# Side-chain preferences at a nanobody interface with 3-dehydroquinate dehydratase

The target was 3-dehydroquinate dehydratase from *Syntrophotalea carbinolica*: MKKVLVLHGINLNMFGKRDPAHYGTTTLKEIDARISEWAAELGFEVECFQTNHEGEMASRIHAAHEENVDAVVINAGAWTHYSYGIADALAILKAPIVEVHMSNIHAREEFRHHSVIAGLAKGQICGFGVDSYHLGLIAASNLIKVEN

The starting binder was a nanobody: QLQLVESGGGLVQPGGSLRLSCEASGFTSSNSIDYWYRQAPGKQRELVAFIDNRGRTNYADSVKGRFTISRDNAKNTVYLQMNSLRPEDTAIYYCAKIVFVGGGIDQYWGKGTPVTVSS

In silico complex, binder last:
Amino acid sequence: MKKVLVLHGINLNMFGKRDPAHYGTTTLKEIDARISEWAAELGFEVECFQTNHEGEMASRIHAAHEENVDAVVINAGAWTHYSYGIADALAILKAPIVEVHMSNIHAREEFRHHSVIAGLAKGQICGFGVDSYHLGLIAASNLIKVEN
Amino acid sequence: QLQLVESGGGLVQPGGSLRLSCEASGFTSSNSIDYWYRQAPGKQRELVAFIDNRGRTNYADSVKGRFTISRDNAKNTVYLQMNSLRPEDTAIYYCAKIVFVGGGIDQYWGKGTPVTVSS
């Protein structure tokens, strides 16, 4: 069975607890539960991982490379806009990467318009709340099939 | 030139129905996710419905049971049937397409069609 790794970056443990205008009221626990249901429907194994520590995220990505995960869906939170450490870790992966965001980052502050991950990802899906993950998982599922 | 063009919007009374169409031109592959989103003035955009590349459909909770997405690949057209319309459905409706090509993902958006639900 193919495996997809879903990565949640800095501060994303606070979904549902802050800033509902941009991120809604759904908690990360609820998002991960929906991700598990969607993965089962799409026919792949999924693991979700969140940390606020950049080094832990980099190490999880390194492990994903060693595990030969089949695709990565990542919402890097604020790291999206500045963390070359995360970008360099992602560049190690052979698996396709799909970048997702709950909010439409391109309609927010200017600094949010730039993603250091975008050039490494096969595409970016943003601005649809929790459904950004749903669309991202479908895209990842399709990318796995194309590369086979 | 790859294009998505919406049609079928307009003014309708509460409880009424509209059918939106999204005609795609210039696309050579039917391997896509097609979706509708809407945006009312001063509000964030909302994903309304999608149909994936295997024909599976999904709906926002606010429209379940009232809206139906469908796709006619022979006509390169995606539809949104909107029944039992409410004033809160008033928005500009946009179609969009995620296309899987060359091992990547390309996205396209239409220009939108306005829908007003008002007596």
């Amino acid at each position: 069975m193919k495996k997809v790794l879903v990565l949640h970056g800095i501060n994303l443990n606070m979904f549902g607890k802050r800033d509902p205008a941009h991120y809604g009221t759904t908690t990360l626990k609820e998002i991960d539960a929906r991700i598990s249901e969607w993965a089962a429907e799409l026919g792949f194994e999924v693991e979700c991982f969140q940390t606020n520590h950049e080094g832990e995220m980099a190490s999880r990505i390194h492990a994903a490379h060693e595990e030969n995960v089949d695709a990565v869906v990542i919402n890097a939170g604020a790291w999206t806009h500045y963390s070359y450490g995360i970008a360099d870790a992602l560049a190690i992966l052979k698996a396709p990467i799909v970048e997702v965001h709950m909010s439409n980052i391109h309609a927010r502050e200017e600094f949010r318009h730039h993603s250091v991950i975008a050039g490494l990802a096969k595409g970016q899906i943003c601005g649809f709340g929790v459904d950004s993950y749903h669309l991202g998982l479908i895209a990842a599922s399709n990318l796995i099939k194309v590369e086979n | 030139q790859l294009q998505l063009v919406e049609s079928g919007g307009g003014l309708v009374q509460p409880g009424g129905s509209l059918r939106l169409s999204c005609e795609a031109s210039g696309f050579t592959s039917s391997n896509s996710i097609d979706y509708w989103y809407r945006q009312a003035p001063g509000k964030q955009r909302e994903l309304v419905a999608f149909i994936d590349n295997r024909g599976r459909t999904n709906y926002a909770d606010s429209v379940k049971g009232r809206f139906t997405i469908s796709r006619d690949n022979a006509k390169n057209t995606v539809y949104l049937q909107m029944n039992s319309l409410r004033p809160e459905d008033t928005a500009i409706y946009y179609c969009a397409k995620i296309v899987f090509v060359g091992g990547g993902i390309d996205q396209y958006w239409g220009k939108g069609t306005p829908v007003t639900v008002s007596s």

On the target, the site comprised a helical face (H134, L135, I138, A139, N142, L143), a short strand (Q124 to C126) and its flanking loops, which carried K122 and F128. Residues are numbered sequentially along each chain, without an antibody scheme. All structures and binding changes described here were predicted by computation, and none was observed experimentally.

## CDR3 and the target strand

The first mutant carried I105F in CDR3, where isoleucine had contacted target K122, G123 and L143 and shared a backbone hydrogen bond with K122. Predicted binding improved, and this became the parent sequence. Phenylalanine kept the hydrogen bond and reached target V98, I125 and A139, suggesting that its ring better filled the hydrophobic space between strand and helix.

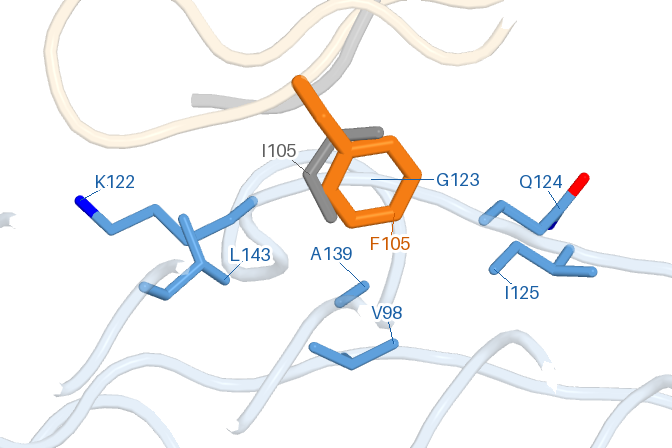
I105F is shown with the old side chain in gray, the new in orange, and target residues including V98, K122 and I125 in blue. Only one of the repeated predictions is pictured each time, with dashes for its possible hydrogen bonds; some don't hold up in repeat predictions, and the text doesn't count them.

I33L/F50T/F105Q replaced that ring along with I33 in CDR1, which touched target I138, and F50 in CDR2, which lay against target H134, L135 and I138. The mutant scored far below the parent sequence and could not be placed reliably. Exchanging two aromatic groups for polar ones probably removed important hydrophobic packing.

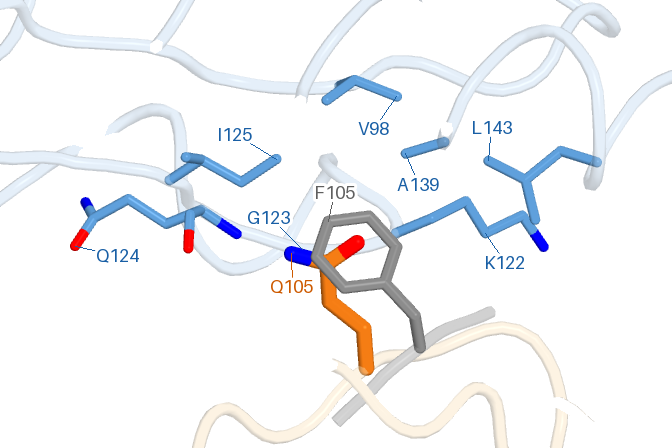
F105Q is shown with target residues including V98, I125 and A139.

## CDR1, CDR2 and the target helices

In I33V/R56K, the binder's contact with target I138 was shortened, and a CDR2 arginine that grazed target E41 and L42 became lysine. The pair ranked higher and was carried forward. K56 formed a salt bridge with target E41, as did binder R54, while V33 only brushed target L135 and I138. Charge pairing was the likelier source of the gain, although neither substitution was tested alone.

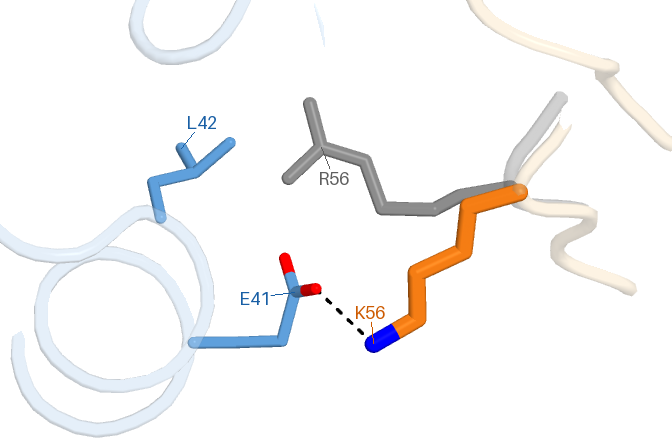
R56K is shown beside target E41 and L42.

V33I/Y35V/G104S restored isoleucine at the lightly engaged position 33, shrank a CDR1 tyrosine resting on target F128 and L135, and replaced a CDR3 glycine that skimmed target K122 and L143. Superior by the score, it became the parent sequence. I33 now packed against target L135 and I138, V35 kept the tyrosine's partners, and S104 met target K122. Binder I98 also reached target I125, although binder R45 lost its hydrogen bond to target C126. A closer hydrophobic fit may have outweighed that loss.

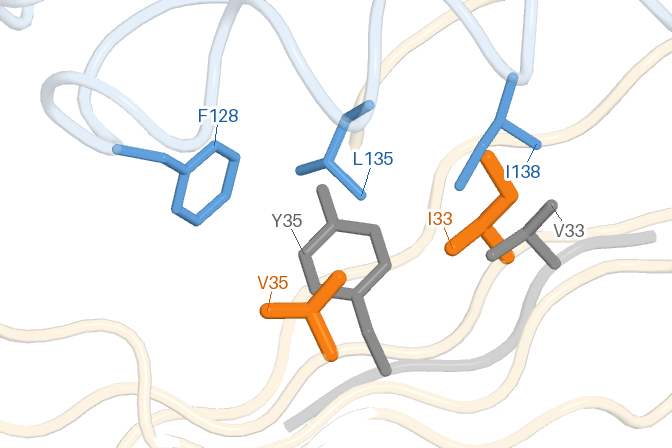
Y35V and V33I are shown with target F128, L135 and I138.

## Position 105 and the surrounding loops

G103Q/F105Y added a side chain to a glycine lying close to target K122, L143 and V146, and a hydroxyl to the ring contacting target V98 and I125. Predicted binding was greatly reduced, and no dependable complex emerged. Either burial of the hydroxyl or loss of glycine's flexibility could have been responsible.

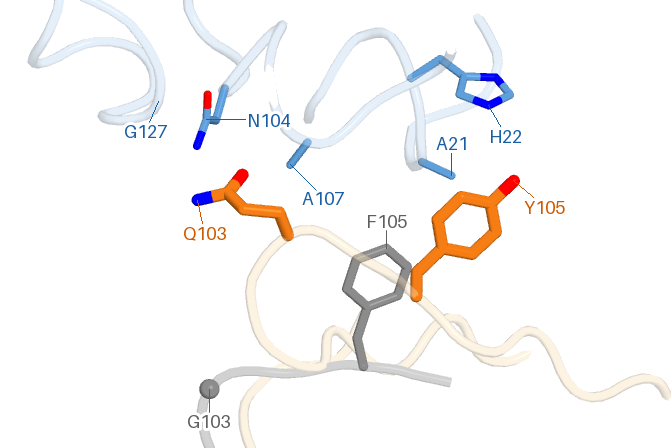
F105Y and G103Q are shown near target A21, H22 and N104, with the parent binder overlaid on the mutant's pose.

F105D alone exchanged the same ring, seated between target strand and helix, for aspartate. It ranked far lower, with an uncertain binding orientation. This isolated the importance of position 105, where a short, charged side chain would presumably lose nonpolar contacts and be costly to remove from water.

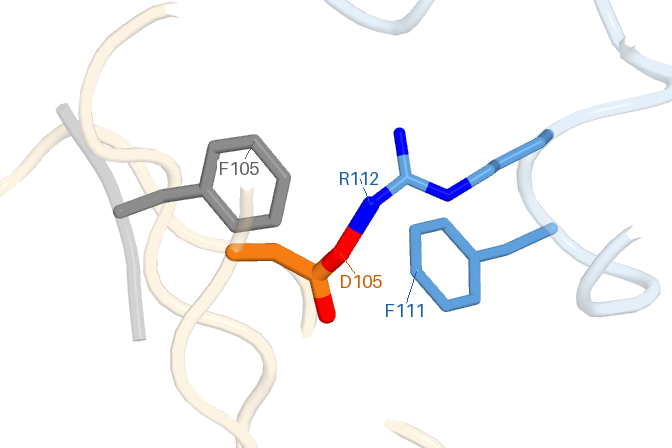
F105D is shown near target F111 and R112, with the parent binder superimposed on the new pose.

R54H/F105W altered the arginine paired with target E41 and enlarged the ring against target I125. The combination was predicted to be very harmful, and its contacts could not be assigned with confidence. Tryptophan may have been too bulky, but removal of the salt bridge offered another explanation.

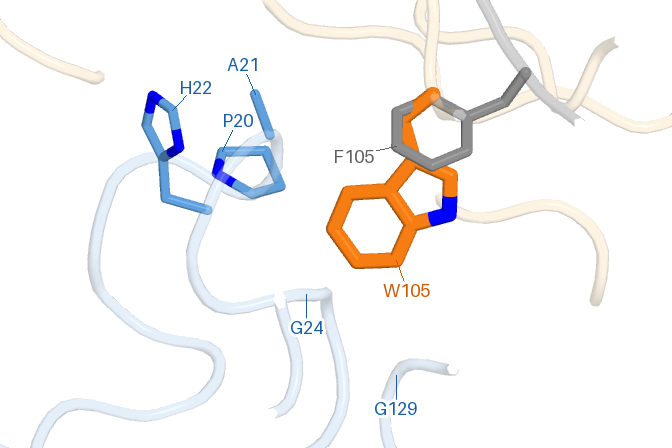
F105W is shown near target P20, A21 and H22, with the parent binder laid over the new pose.

F50W/A96W/F105D combined the aspartate substitution with tryptophans in place of F50, on the target helix, and CDR3 A96, against target F128. It scored far below the parent sequence and lacked a credible placement. Because F105D alone had done likewise, little could be learned about either tryptophan.

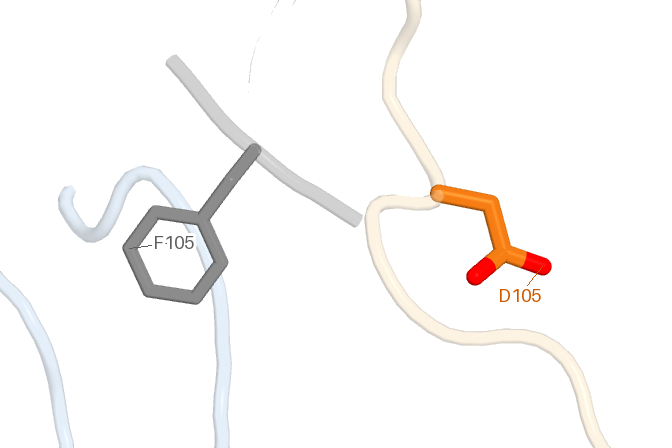
F105D is shown with the parent binder overlaid on the new pose and no target residue near enough to draw.

## The helical face and the F128 loop

V35I/F50V enlarged the binder residue touching target F128 and L135 and reduced the one spanning target H134, L135 and I138. The mutant ranked lower. I35 retained both partners, whereas V50 touched only L135. New contacts elsewhere apparently did not compensate for the ring's broad coverage of the helix.

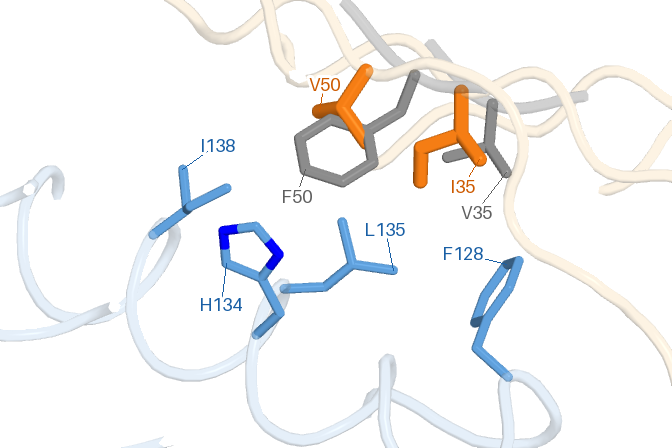
F50V and V35I are shown with target F128, H134, L135 and I138.

V35Y/F105P returned tyrosine to the position beside target F128 and L135 and put proline where the binder backbone bonded to target K122. Predicted binding fell sharply, leaving no trustworthy pose. Proline, which lacks both an aromatic ring and a backbone NH, was the likelier cause, since earlier parent sequences had accommodated Y35.

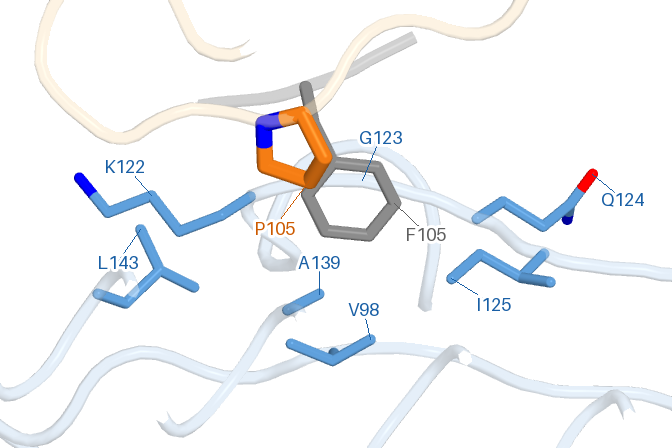
F105P is shown with target residues including K122, G123 and I125.

F50S/Q107W changed the ring on the target helix and a CDR3 glutamine that touched target F128 and hydrogen-bonded to the backbone of target C126. It was far inferior by the score, and its geometry remained unresolved. Lost helix packing, added bulk near the strand, or both may have contributed.

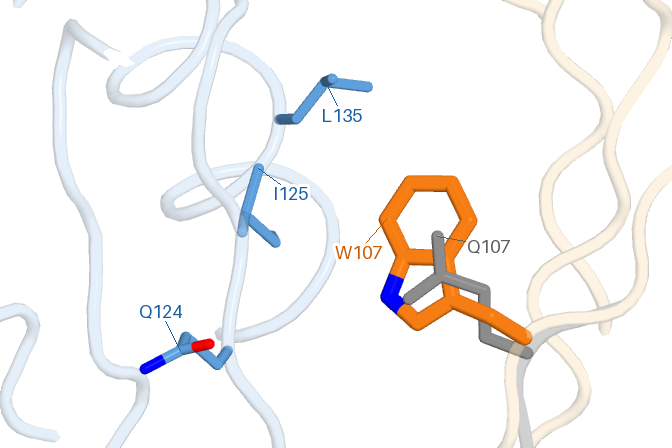
Q107W is shown near target Q124, I125 and L135, with the parent binder superimposed on the mutant's pose.

## CDR2 and CDR3 around the helix

F50Q/D52Y/G103E replaced two CDR2 residues contacting target I138 and the glycine that lightly touched target K122, L143 and V146. This mutant ranked far lower and had no well-defined binding mode. The result was consistent with a need for F50, although the three effects could not be separated.

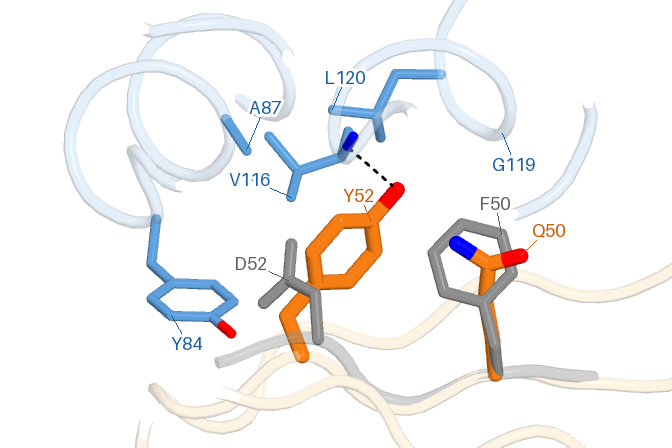
D52Y and F50Q are shown near target Y84, V116 and L120, with the parent binder overlaid on the new pose.

N53D/S104D/Q107F affected a CDR2 asparagine hydrogen-bonded to target N142, the serine against target K122, and the glutamine bonded to target C126. Predicted binding was essentially unchanged, so the parent sequence was retained. D53 kept its hydrogen bond and added a salt bridge to target K145, while D104 still touched K122. F107 lay against target F128 without the glutamine's hydrogen bond, and binder V35 lost its packing. These gains and losses may have cancelled.

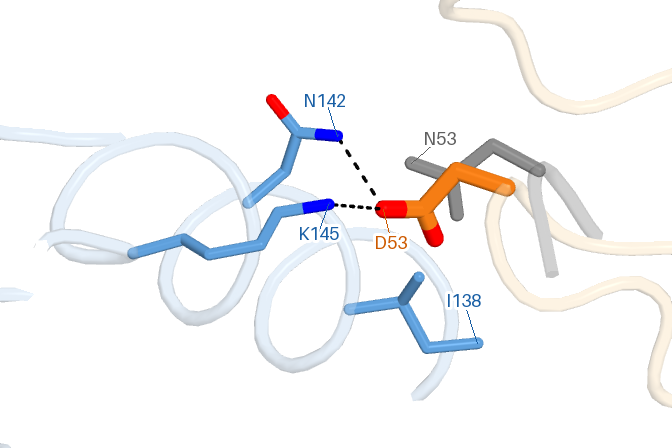
N53D is shown with target I138, N142 and K145.

F50Q/K56H/F105Y changed the ring on the target helix, the lysine paired with target E41, and the ring beside the target strand. Together they were predicted to be strongly harmful. No reliable contacts were available to explain this, though added polarity at both hydrophobic positions was a plausible cause.

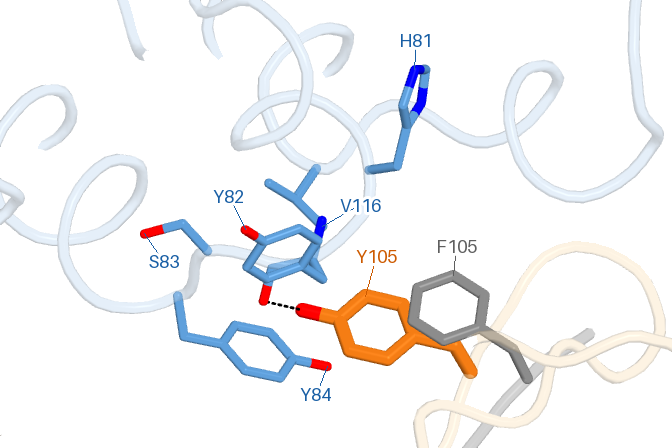
F105Y is shown near target H81, Y82 and Y84, with the parent binder laid over the mutant's pose.

## The interface as a whole

The best design carried Y35V/R56K/G104S/I105F and ranked far above the starting nanobody: QLQLVESGGGLVQPGGSLRLSCEASGFTSSNSIDVWYRQAPGKQRELVAFIDNRGKTNYADSVKGRFTISRDNAKNTVYLQMNSLRPEDTAIYYCAKIVFVGGSFDQYWGKGTPVTVSS

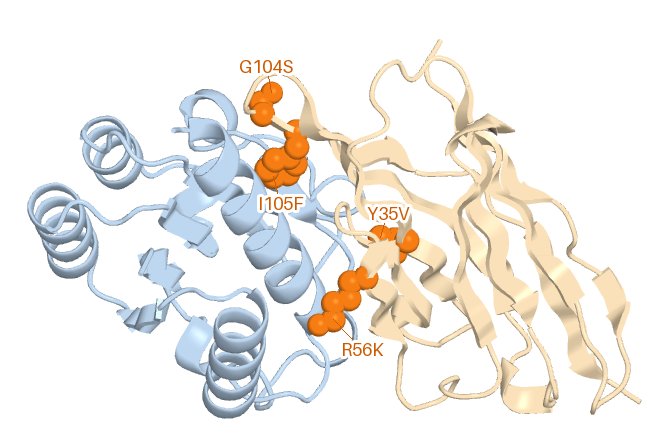
The final complex is shown with the target in pale blue, the binder in pale orange, and side chains differing from the start as orange spheres.

The predictions favored phenylalanine at binder position 105, packed among target V98, I125, A139 and L143 with its backbone bonded to K122. Isoleucine there was inferior and aspartate far inferior. Mutants bearing glutamine, proline, tyrosine or tryptophan also ranked far lower, though always with other substitutions. Phenylalanine likewise appeared preferable at binder position 50, across the target helix, although that position was never varied alone.

Around these rings, the favored binder placed aliphatic I33 and V35 against the target patch of F128, L135 and I138, a small serine at 104 beside target K122, and basic R54 and K56 near target E41. Binder positions 53, 104 and 107 tolerated one joint change without benefit. Overall, the predictions favored keeping the centre of the interface hydrophobic, pairing charges at its margin, and avoiding smaller or more polar replacements for either phenylalanine.